# Reviewing a minibinder against the putative HNH nuclease YajD

The target was the putative HNH nuclease YajD.

Target sequence: MLNWIRGLIRDNKVHEFYTSPVWRRLQVQILKENHYECERCKRKGLVVKATTVHHKKYLRIHPELALDQDNLESICERCHYDEHHRKKPGFTNEERW

Starting binder sequence: QLSEAEREALKKYYMAQGRKYFLKAAKVYFTANGKMSKSEREAYNSYDAISRQYMRKLLELIQ

Backbone model:
């Protein structure tokens, strides 16, 4: 598994990880465990529907944590957009998955 | 009836077992590199079913 993910990163094909049935199943599981609530909004005292799951530590930097539930967070569309637009040197939107 | 300590221990157990069998299924999928044989598909489905059973038990505890 880790060698396959490293290969995707090397070849700039991380999209294939995020469309895999393994990732999609894990995403649904995390959303269900969090009652489809955005964890970031919950910390602000707000109840907002989560629509996706993201890696807390980026896939390109920590491919060993790709399927680690402790590295996954359910988030709403707005928080997901804000994460992609946080300015970090040397990263693209795909590198933030 | 379960005590709070027993309930928390079961949540951790079900999460750990569900995670364990999920990773076994994931290993089959990724080792096959996008094309599973019949025997690999059967192994994947078996591990996935076990994982889903534990995850159903977990979800019943956290509702």
């Amino acid at each position: 598994m880790l060698n396959w993910i490293r290969g995707l990163i090397r070849d700039n094909k991380v999209h294939e990880f995020y469309t895999s049935p393994v990732w999609r199943r894990l995403q649904v599981q995390i959303l269900k465990e969090n009652h489809y609530e955005c964890e970031r909004c919950k910390r602000k005292g707000l109840v907002v529907k989560a629509t996706t799951v993201h890696h807390k530590k980026y896939l390109r930097i920590h491919p060993e944590l790709a399927l680690d539930q402790d590295n996954l967070e359910s988030i709403c569309e707005r928080c997901h957009y804000d994460e992609h637009h946080r300015k970090k040197p040397g990263f693209t939107n795909e590198e933030r998955w | 009836q379960l005590s709070e300590a027993e309930r928390e221990a079961l949540k951790k157990y079900y999460m750990a077992q569900g995670r364990k069998y999920f990773l076994k299924a994931a290993k089959v999928y990724f080792t096959a590199n996008g094309k599973m044989s019949k025997s690999e598909r059967e192994a994947y489905n078996s591990y996935d079913a076990i994982s889903r059973q534990y995850m159903r038990k977990l979800l019943e505890l956290i509702q």

All structures and binding outcomes described here were predicted by computation, and none came from an assay.

## Helix 2 around the target's Arg25

The first mutant changed the binder's aspartate 48 to arginine and arginine 52 to phenylalanine, and the prediction was a setback. Asp48 had formed a salt bridge with the target's Arg25, while Arg52 had rested against that same residue despite their like charges. The mutant could not be placed reliably. Turning an attraction at position 48 into a repulsion may have contributed, though neither mutation was tested alone.

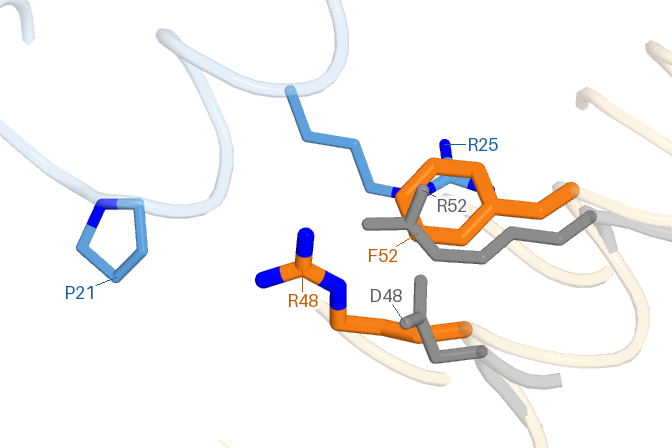
Aspartate 48 to arginine and arginine 52 to phenylalanine, overlaid on the earlier pose, with old side chains gray, new ones orange and the target's Pro21 and Arg25 blue. Throughout, dashed lines are the polar contacts of just the one model drawn; a bond that most other predictions lack is treated as absent in the text.

In silico, the affinity of the arginine 52 to tyrosine mutant declined sharply relative to the running best, still the starting design. The positive charge beside the target's Arg25 was gone, yet no dependable binding mode emerged. Removing the repulsion was apparently not enough, and an aromatic ring may have fitted poorly there.

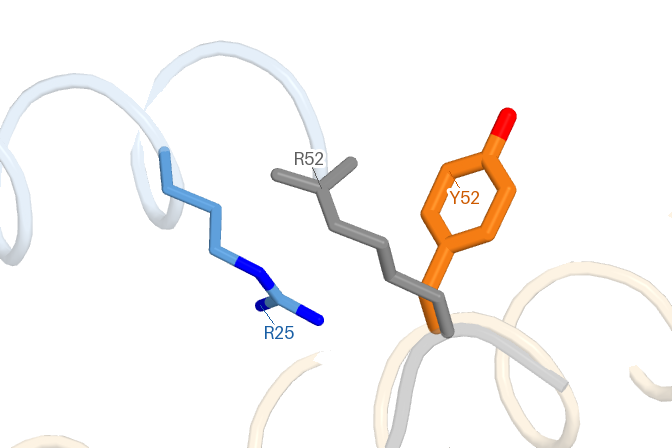
Arginine 52 to tyrosine, overlaid on the earlier pose beside the target's Arg25.

With aspartate 48 to methionine and serine 51 to tryptophan, binding was expected to weaken greatly. Methionine could not replace the salt bridge to the target's Arg25, and tryptophan added bulk where Ser51 had made no consistent contact. The complex was too uncertain to separate these effects.

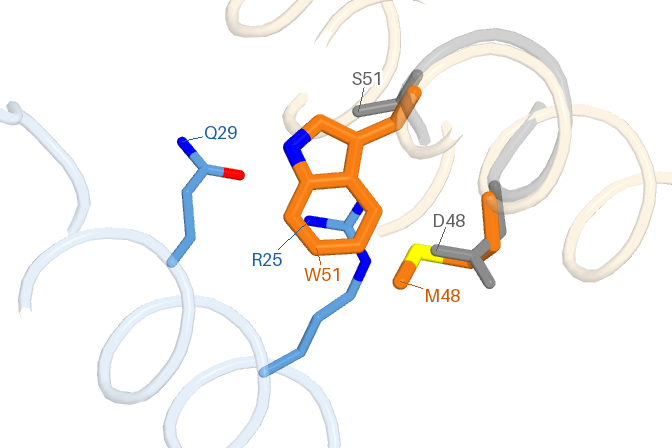
Aspartate 48 to methionine and serine 51 to tryptophan, set on the earlier pose near the target's Arg25 and Gln29.

For serine 51 to glutamate with glutamine 63 to asparagine, the computed result was a large setback. Neither Ser51 nor the terminal Gln63 had engaged the target steadily, and the mutant had no trustworthy placement, so the contacts did not explain the loss.

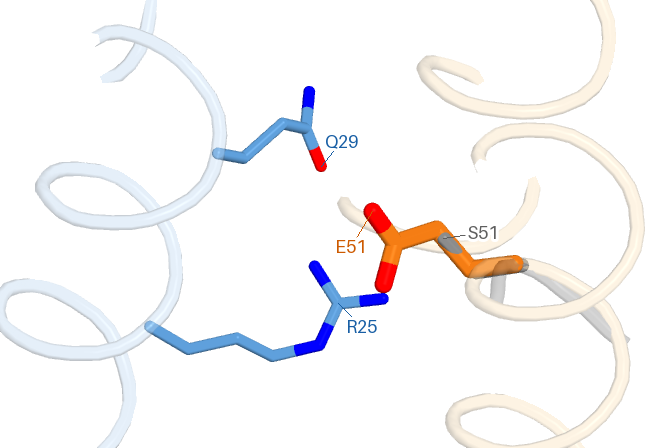
Serine 51 to glutamate, set on the earlier pose near the target's Arg25 and Gln29.

## Helix 1 and its partners on helix 2

Modelled affinity fell far below the running best with phenylalanine 30 to glutamine and aspartate 48 to tyrosine. Phe30 had nestled against the target's Met1, Trp4 and Val22, a nonpolar patch probably ill suited to a polar amide. Tyrosine also removed the charge that had paired with the target's Arg25, and no clear pose remained.

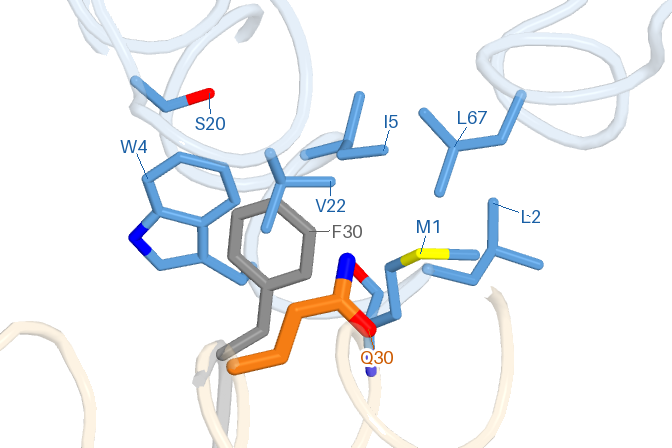
Phenylalanine 30 to glutamine, overlaid on the earlier pose among the target's Met1, Trp4, Val22 and Leu67.

When methionine 15 was changed to lysine, binding was predicted to strengthen greatly. Met15 had only grazed the target's Glu33, and Lys15 only brushed its Gln69, so direct contacts hardly accounted for the gain. A flexible, positive side chain plausibly suited this polar, partly acidic surface better than methionine did. This mutant became the running best.

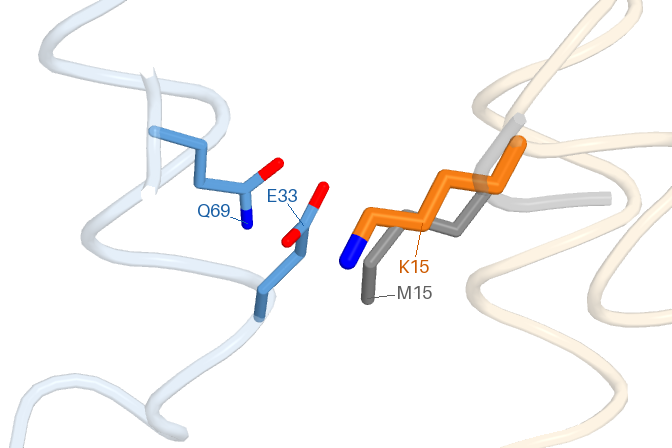
Methionine 15 to lysine, with the target's Glu33 and Gln69.

The prediction for phenylalanine 30 to valine with aspartate 48 to glutamine was a severe setback. In the running best, Phe30 had reached the target's Phe17 and Leu67 as well as Met1, Trp4 and Val22. Valine was probably too short to span that patch, and neutral glutamine could not form a salt bridge with the target's Arg25. The mutant's position was uncertain.

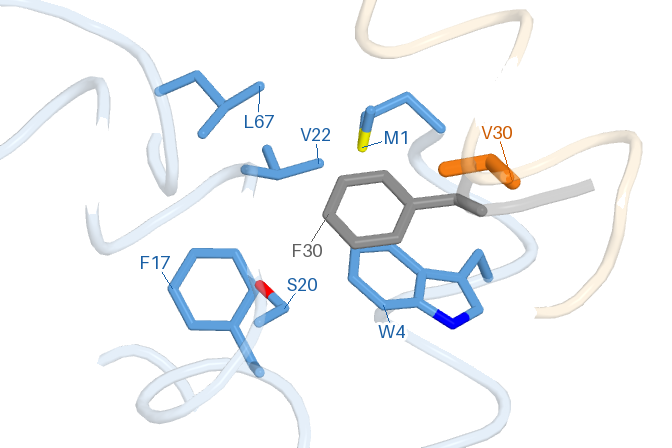
Phenylalanine 30 to valine, with the target's Met1, Trp4, Phe17, Val22 and Leu67.

Computed affinity dropped steeply with phenylalanine 22 to glutamate and isoleucine 62 to serine. Phe22 had lain across the target's Val22, Arg25 and Leu26, and Ile62 against its Glu33. No reliable complex formed in the model. Although glutamate can pair with arginine, a charge among those otherwise nonpolar neighbours was probably costly, and serine offered little packing surface.

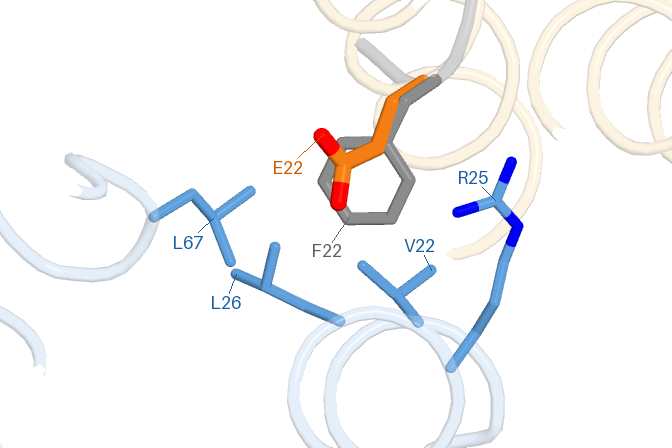
Phenylalanine 22 to glutamate, set on the earlier pose by the target's Val22, Arg25, Leu26 and Leu67.

With leucine 23 to glutamate and tyrosine 29 to arginine, the hold on the target was expected to loosen markedly. Leu23 had touched the target's Leu67, and Tyr29 had covered its Ser20, Pro21 and Val22. Both mutations put charge onto largely nonpolar contacts, which may explain why the mutant found no convincing pose.

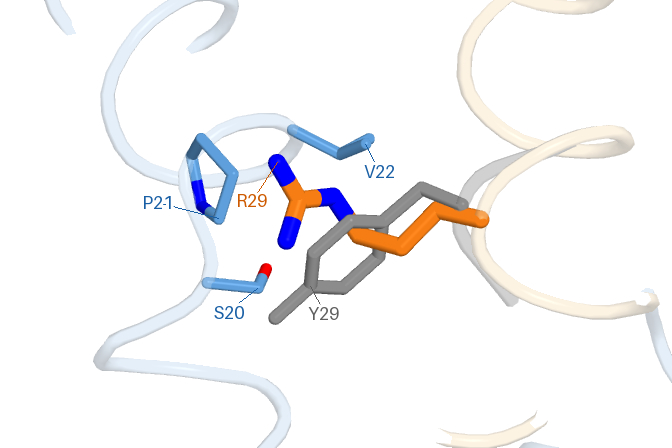
Tyrosine 29 to arginine, overlaid on the earlier pose by the target's Ser20, Pro21 and Val22.

Tyrosine 29 to phenylalanine with leucine 59 to tyrosine gave a predicted improvement. Phe29 kept the target's Ser20, Pro21 and Val22 and added Trp4, while Tyr59 kept the target's Lys32 but gave up Glu33. Elsewhere, the binder's Tyr44 met the target's Pro21, while Leu23 and Phe30 lost touch with the target's Leu67 and Phe17, respectively. A ring without a hydroxyl may have sat better beside Trp4, but the gain belonged to the pair, and both mutations were carried forward.

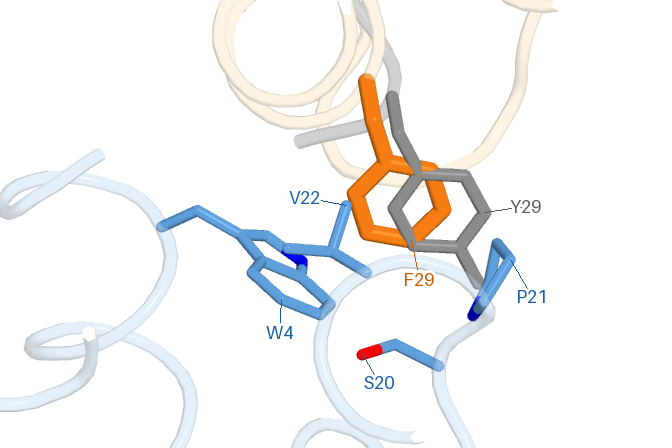
Tyrosine 29 to phenylalanine, with the target's Trp4, Ser20, Pro21 and Val22.

In silico, phenylalanine 22 to leucine with phenylalanine 30 to tyrosine left affinity far below the new running best. Leu22 kept the target's Arg25 and Leu26 but exchanged Val22 for Gln29, while Tyr30 retained the partners of Phe30. The binder's Arg19 lost its hydrogen bond to the target's Leu67 backbone and engaged Leu26 and Gln29, and the binder's Gly18 backbone also bonded to Gln29. This suggested that helix 1 had shifted, through either mutation or both.

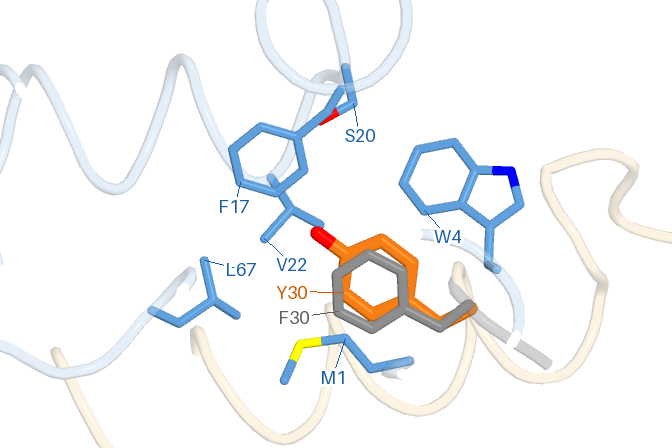
Phenylalanine 30 to tyrosine, with the target's Met1, Trp4, Val22 and Leu67.

When arginine 19 was changed to asparagine, binding was expected to persist about unchanged. Arg19 had bonded to the target's Leu67 backbone and leaned on Gln69, whereas Asn19 hydrogen bonded to the target's Gln29 and Gln69. The binder's Arg52 also lost contact with the target's Arg25. One polar arrangement seemed to substitute for another, and the mutation was not kept.

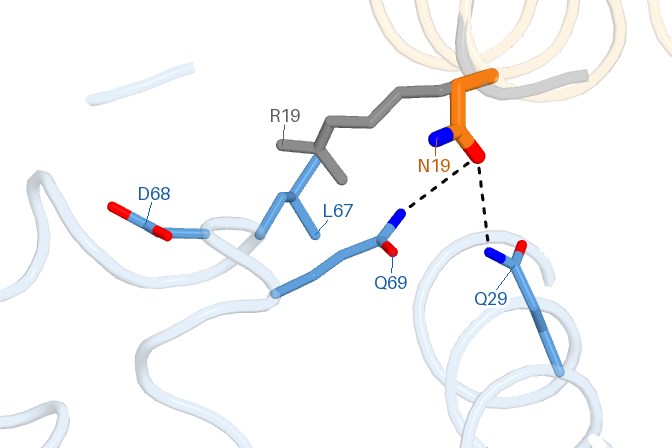
Arginine 19 to asparagine, with the target's Gln29, Leu67, Asp68 and Gln69.

## The patch around the target's Trp4, Pro21 and Val22

Tyrosine 44 to phenylalanine was computed to be a neutral change. Tyr44 had rested on the target's Pro21, and Phe44 reached Val22 as well, while a hydrogen bond then present between the binder's Ser51 and the target's Arg25 disappeared. The tyrosine hydroxyl seemed dispensable, but the running best retained it.

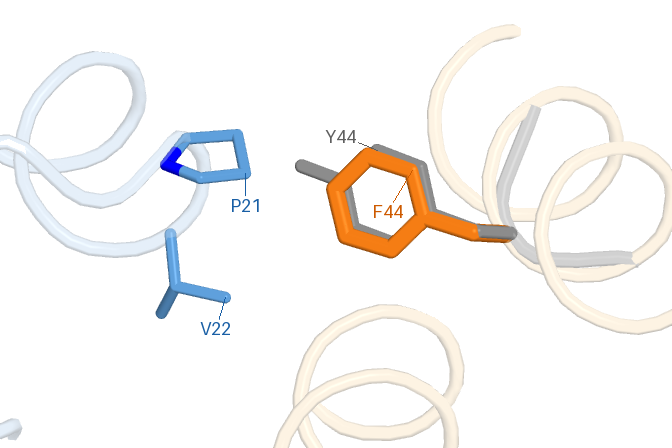
Tyrosine 44 to phenylalanine, with the target's Pro21 and Val22.

Modelled affinity declined heavily with phenylalanine 30 to valine alone. Val30 still touched the target's Met1 and Trp4 but no longer reached Val22 or Leu67. The binder's Asn33 and Tyr44 also stopped packing against the target's Trp4 and Pro21, respectively. This single mutation suggested that position 30 needed the reach of a ring as well as nonpolar character.

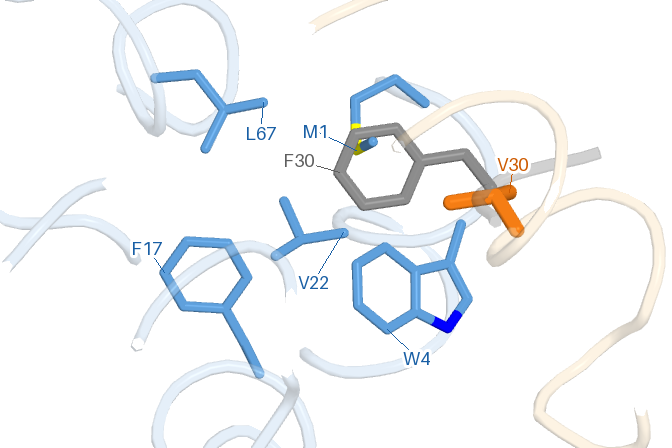
Phenylalanine 30 to valine, among the target's Met1, Trp4, Phe17, Val22 and Leu67.

With phenylalanine 29 to isoleucine and phenylalanine 30 to isoleucine, binding was predicted to weaken drastically. Together the rings had covered the target's Met1, Trp4, Ser20, Pro21, Val22 and Leu67, and without them the binder could not be positioned with confidence. Shorter, branched side chains probably could not reproduce their broad, flat surfaces.

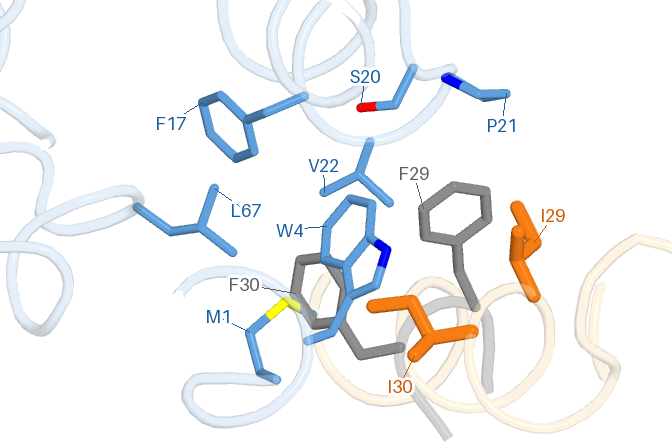
Phenylalanines 29 and 30 to isoleucine, with the target's Met1, Trp4, Ser20, Pro21, Val22 and Leu67.

## Along the target's helix from Val22 to Glu33

For serine 51 to tryptophan alone, the prediction was a large setback. Ser51 had hydrogen bonded to the target's Arg25, whereas Trp51 pressed against that arginine and bonded to the target's Gln29. The binder's Phe22 and Arg52 both lost their packing against Arg25, so the indole appeared to make its contacts at its neighbours' expense.

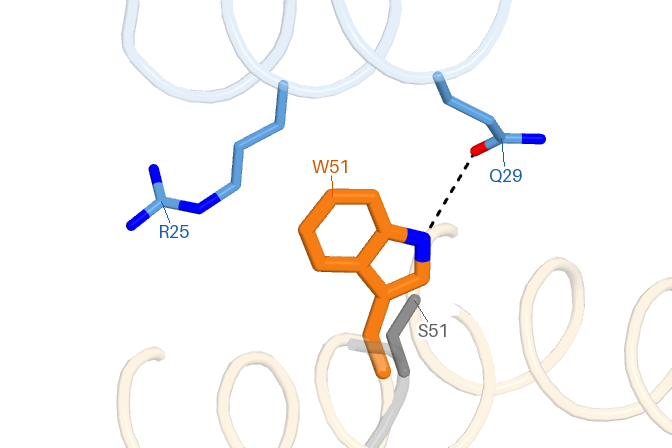
Serine 51 to tryptophan, with the target's Arg25 and Gln29.

In silico, asparagine 33 to glycine with arginine 52 to glutamate improved affinity over the running best. Gly33 gave up packing against the target's Trp4 but preserved the backbone hydrogen bond to it. Glu52 stayed against the target's Arg25, replaced repulsion with a salt bridge, and bonded to Gln29. The binder's Lys15 gained a hydrogen bond to the target's Gln69, and Met55 and Leu58 settled on the target's Glu33, while Ser51 lost its bond to Arg25. Charge reversal was a plausible cause, though it was not isolated, and both mutations were kept.

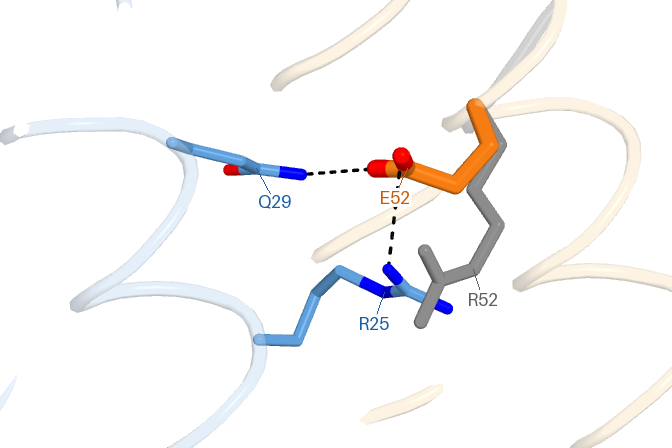
Arginine 52 to glutamate, with the target's Arg25 and Gln29.

When lysine 15 to arginine and alanine 26 to isoleucine were applied, binding was expected to weaken greatly. Lys15 had by then formed a salt bridge with the target's Glu33 alongside its bond to Gln69, and Ala26 had sat against the target's Val22. No dependable pose emerged. Arginine preserved the charge, so crowding by isoleucine was one possible explanation, but either mutation could have been responsible.

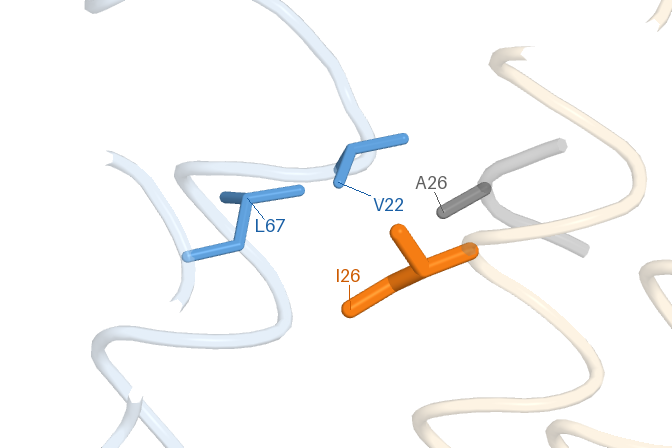
Alanine 26 to isoleucine, set on the earlier pose by the target's Val22 and Leu67.

## The whole interface

The best design overall carried methionine 15 to lysine, tyrosine 29 to phenylalanine, asparagine 33 to glycine, arginine 52 to glutamate and leucine 59 to tyrosine. It was predicted to bind far better than the start, and its interface was modelled with confidence.

Best design sequence: QLSEAEREALKKYYKAQGRKYFLKAAKVFFTAGGKMSKSEREAYNSYDAISEQYMRKLYELIQ

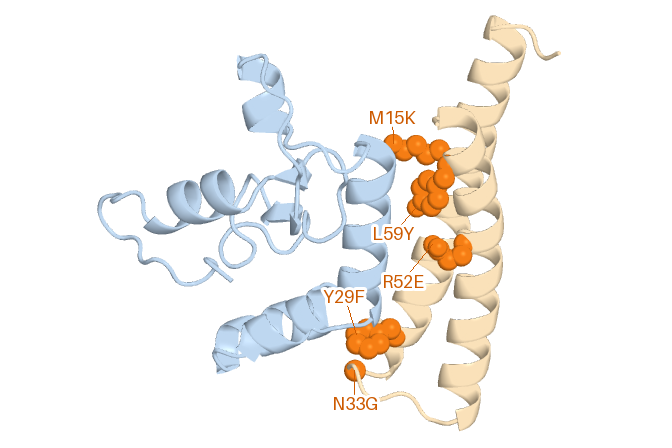
The whole final complex, with the target pale blue, the binder pale orange and side chains that differ from the start as orange spheres.

The predictions favored a nonpolar face on helix 1, with phenylalanines at binder positions 22, 29 and 30 gathered around the target's Val22. The evidence was most direct for Phe30, where valine alone was very costly. Support for Phe22, Phe29 and the small Ala26 came from paired mutations. Every mutant that put a charged, polar or smaller side chain in place of these rings fared much worse.

Opposite the target's Arg25, the predictions favored acidic side chains at binder positions 48 and 52, although Asp48 was never changed alone. Lysine at position 15, facing the target's Glu33 and Gln69, gave the only large gain. The binder's Met55, Leu58, Tyr59 and Ile62 completed the interface along the target's Gln29, Lys32, Glu33 and His35, but their individual worth remained untested.

Binder position 19 tolerated asparagine and position 44 phenylalanine, while position 33 held the target's Trp4 through its backbone even as glycine. The predictions argued against aromatic bulk at positions 51 and 52, against giving up the charge at 48, and against shrinking the rings of helix 1.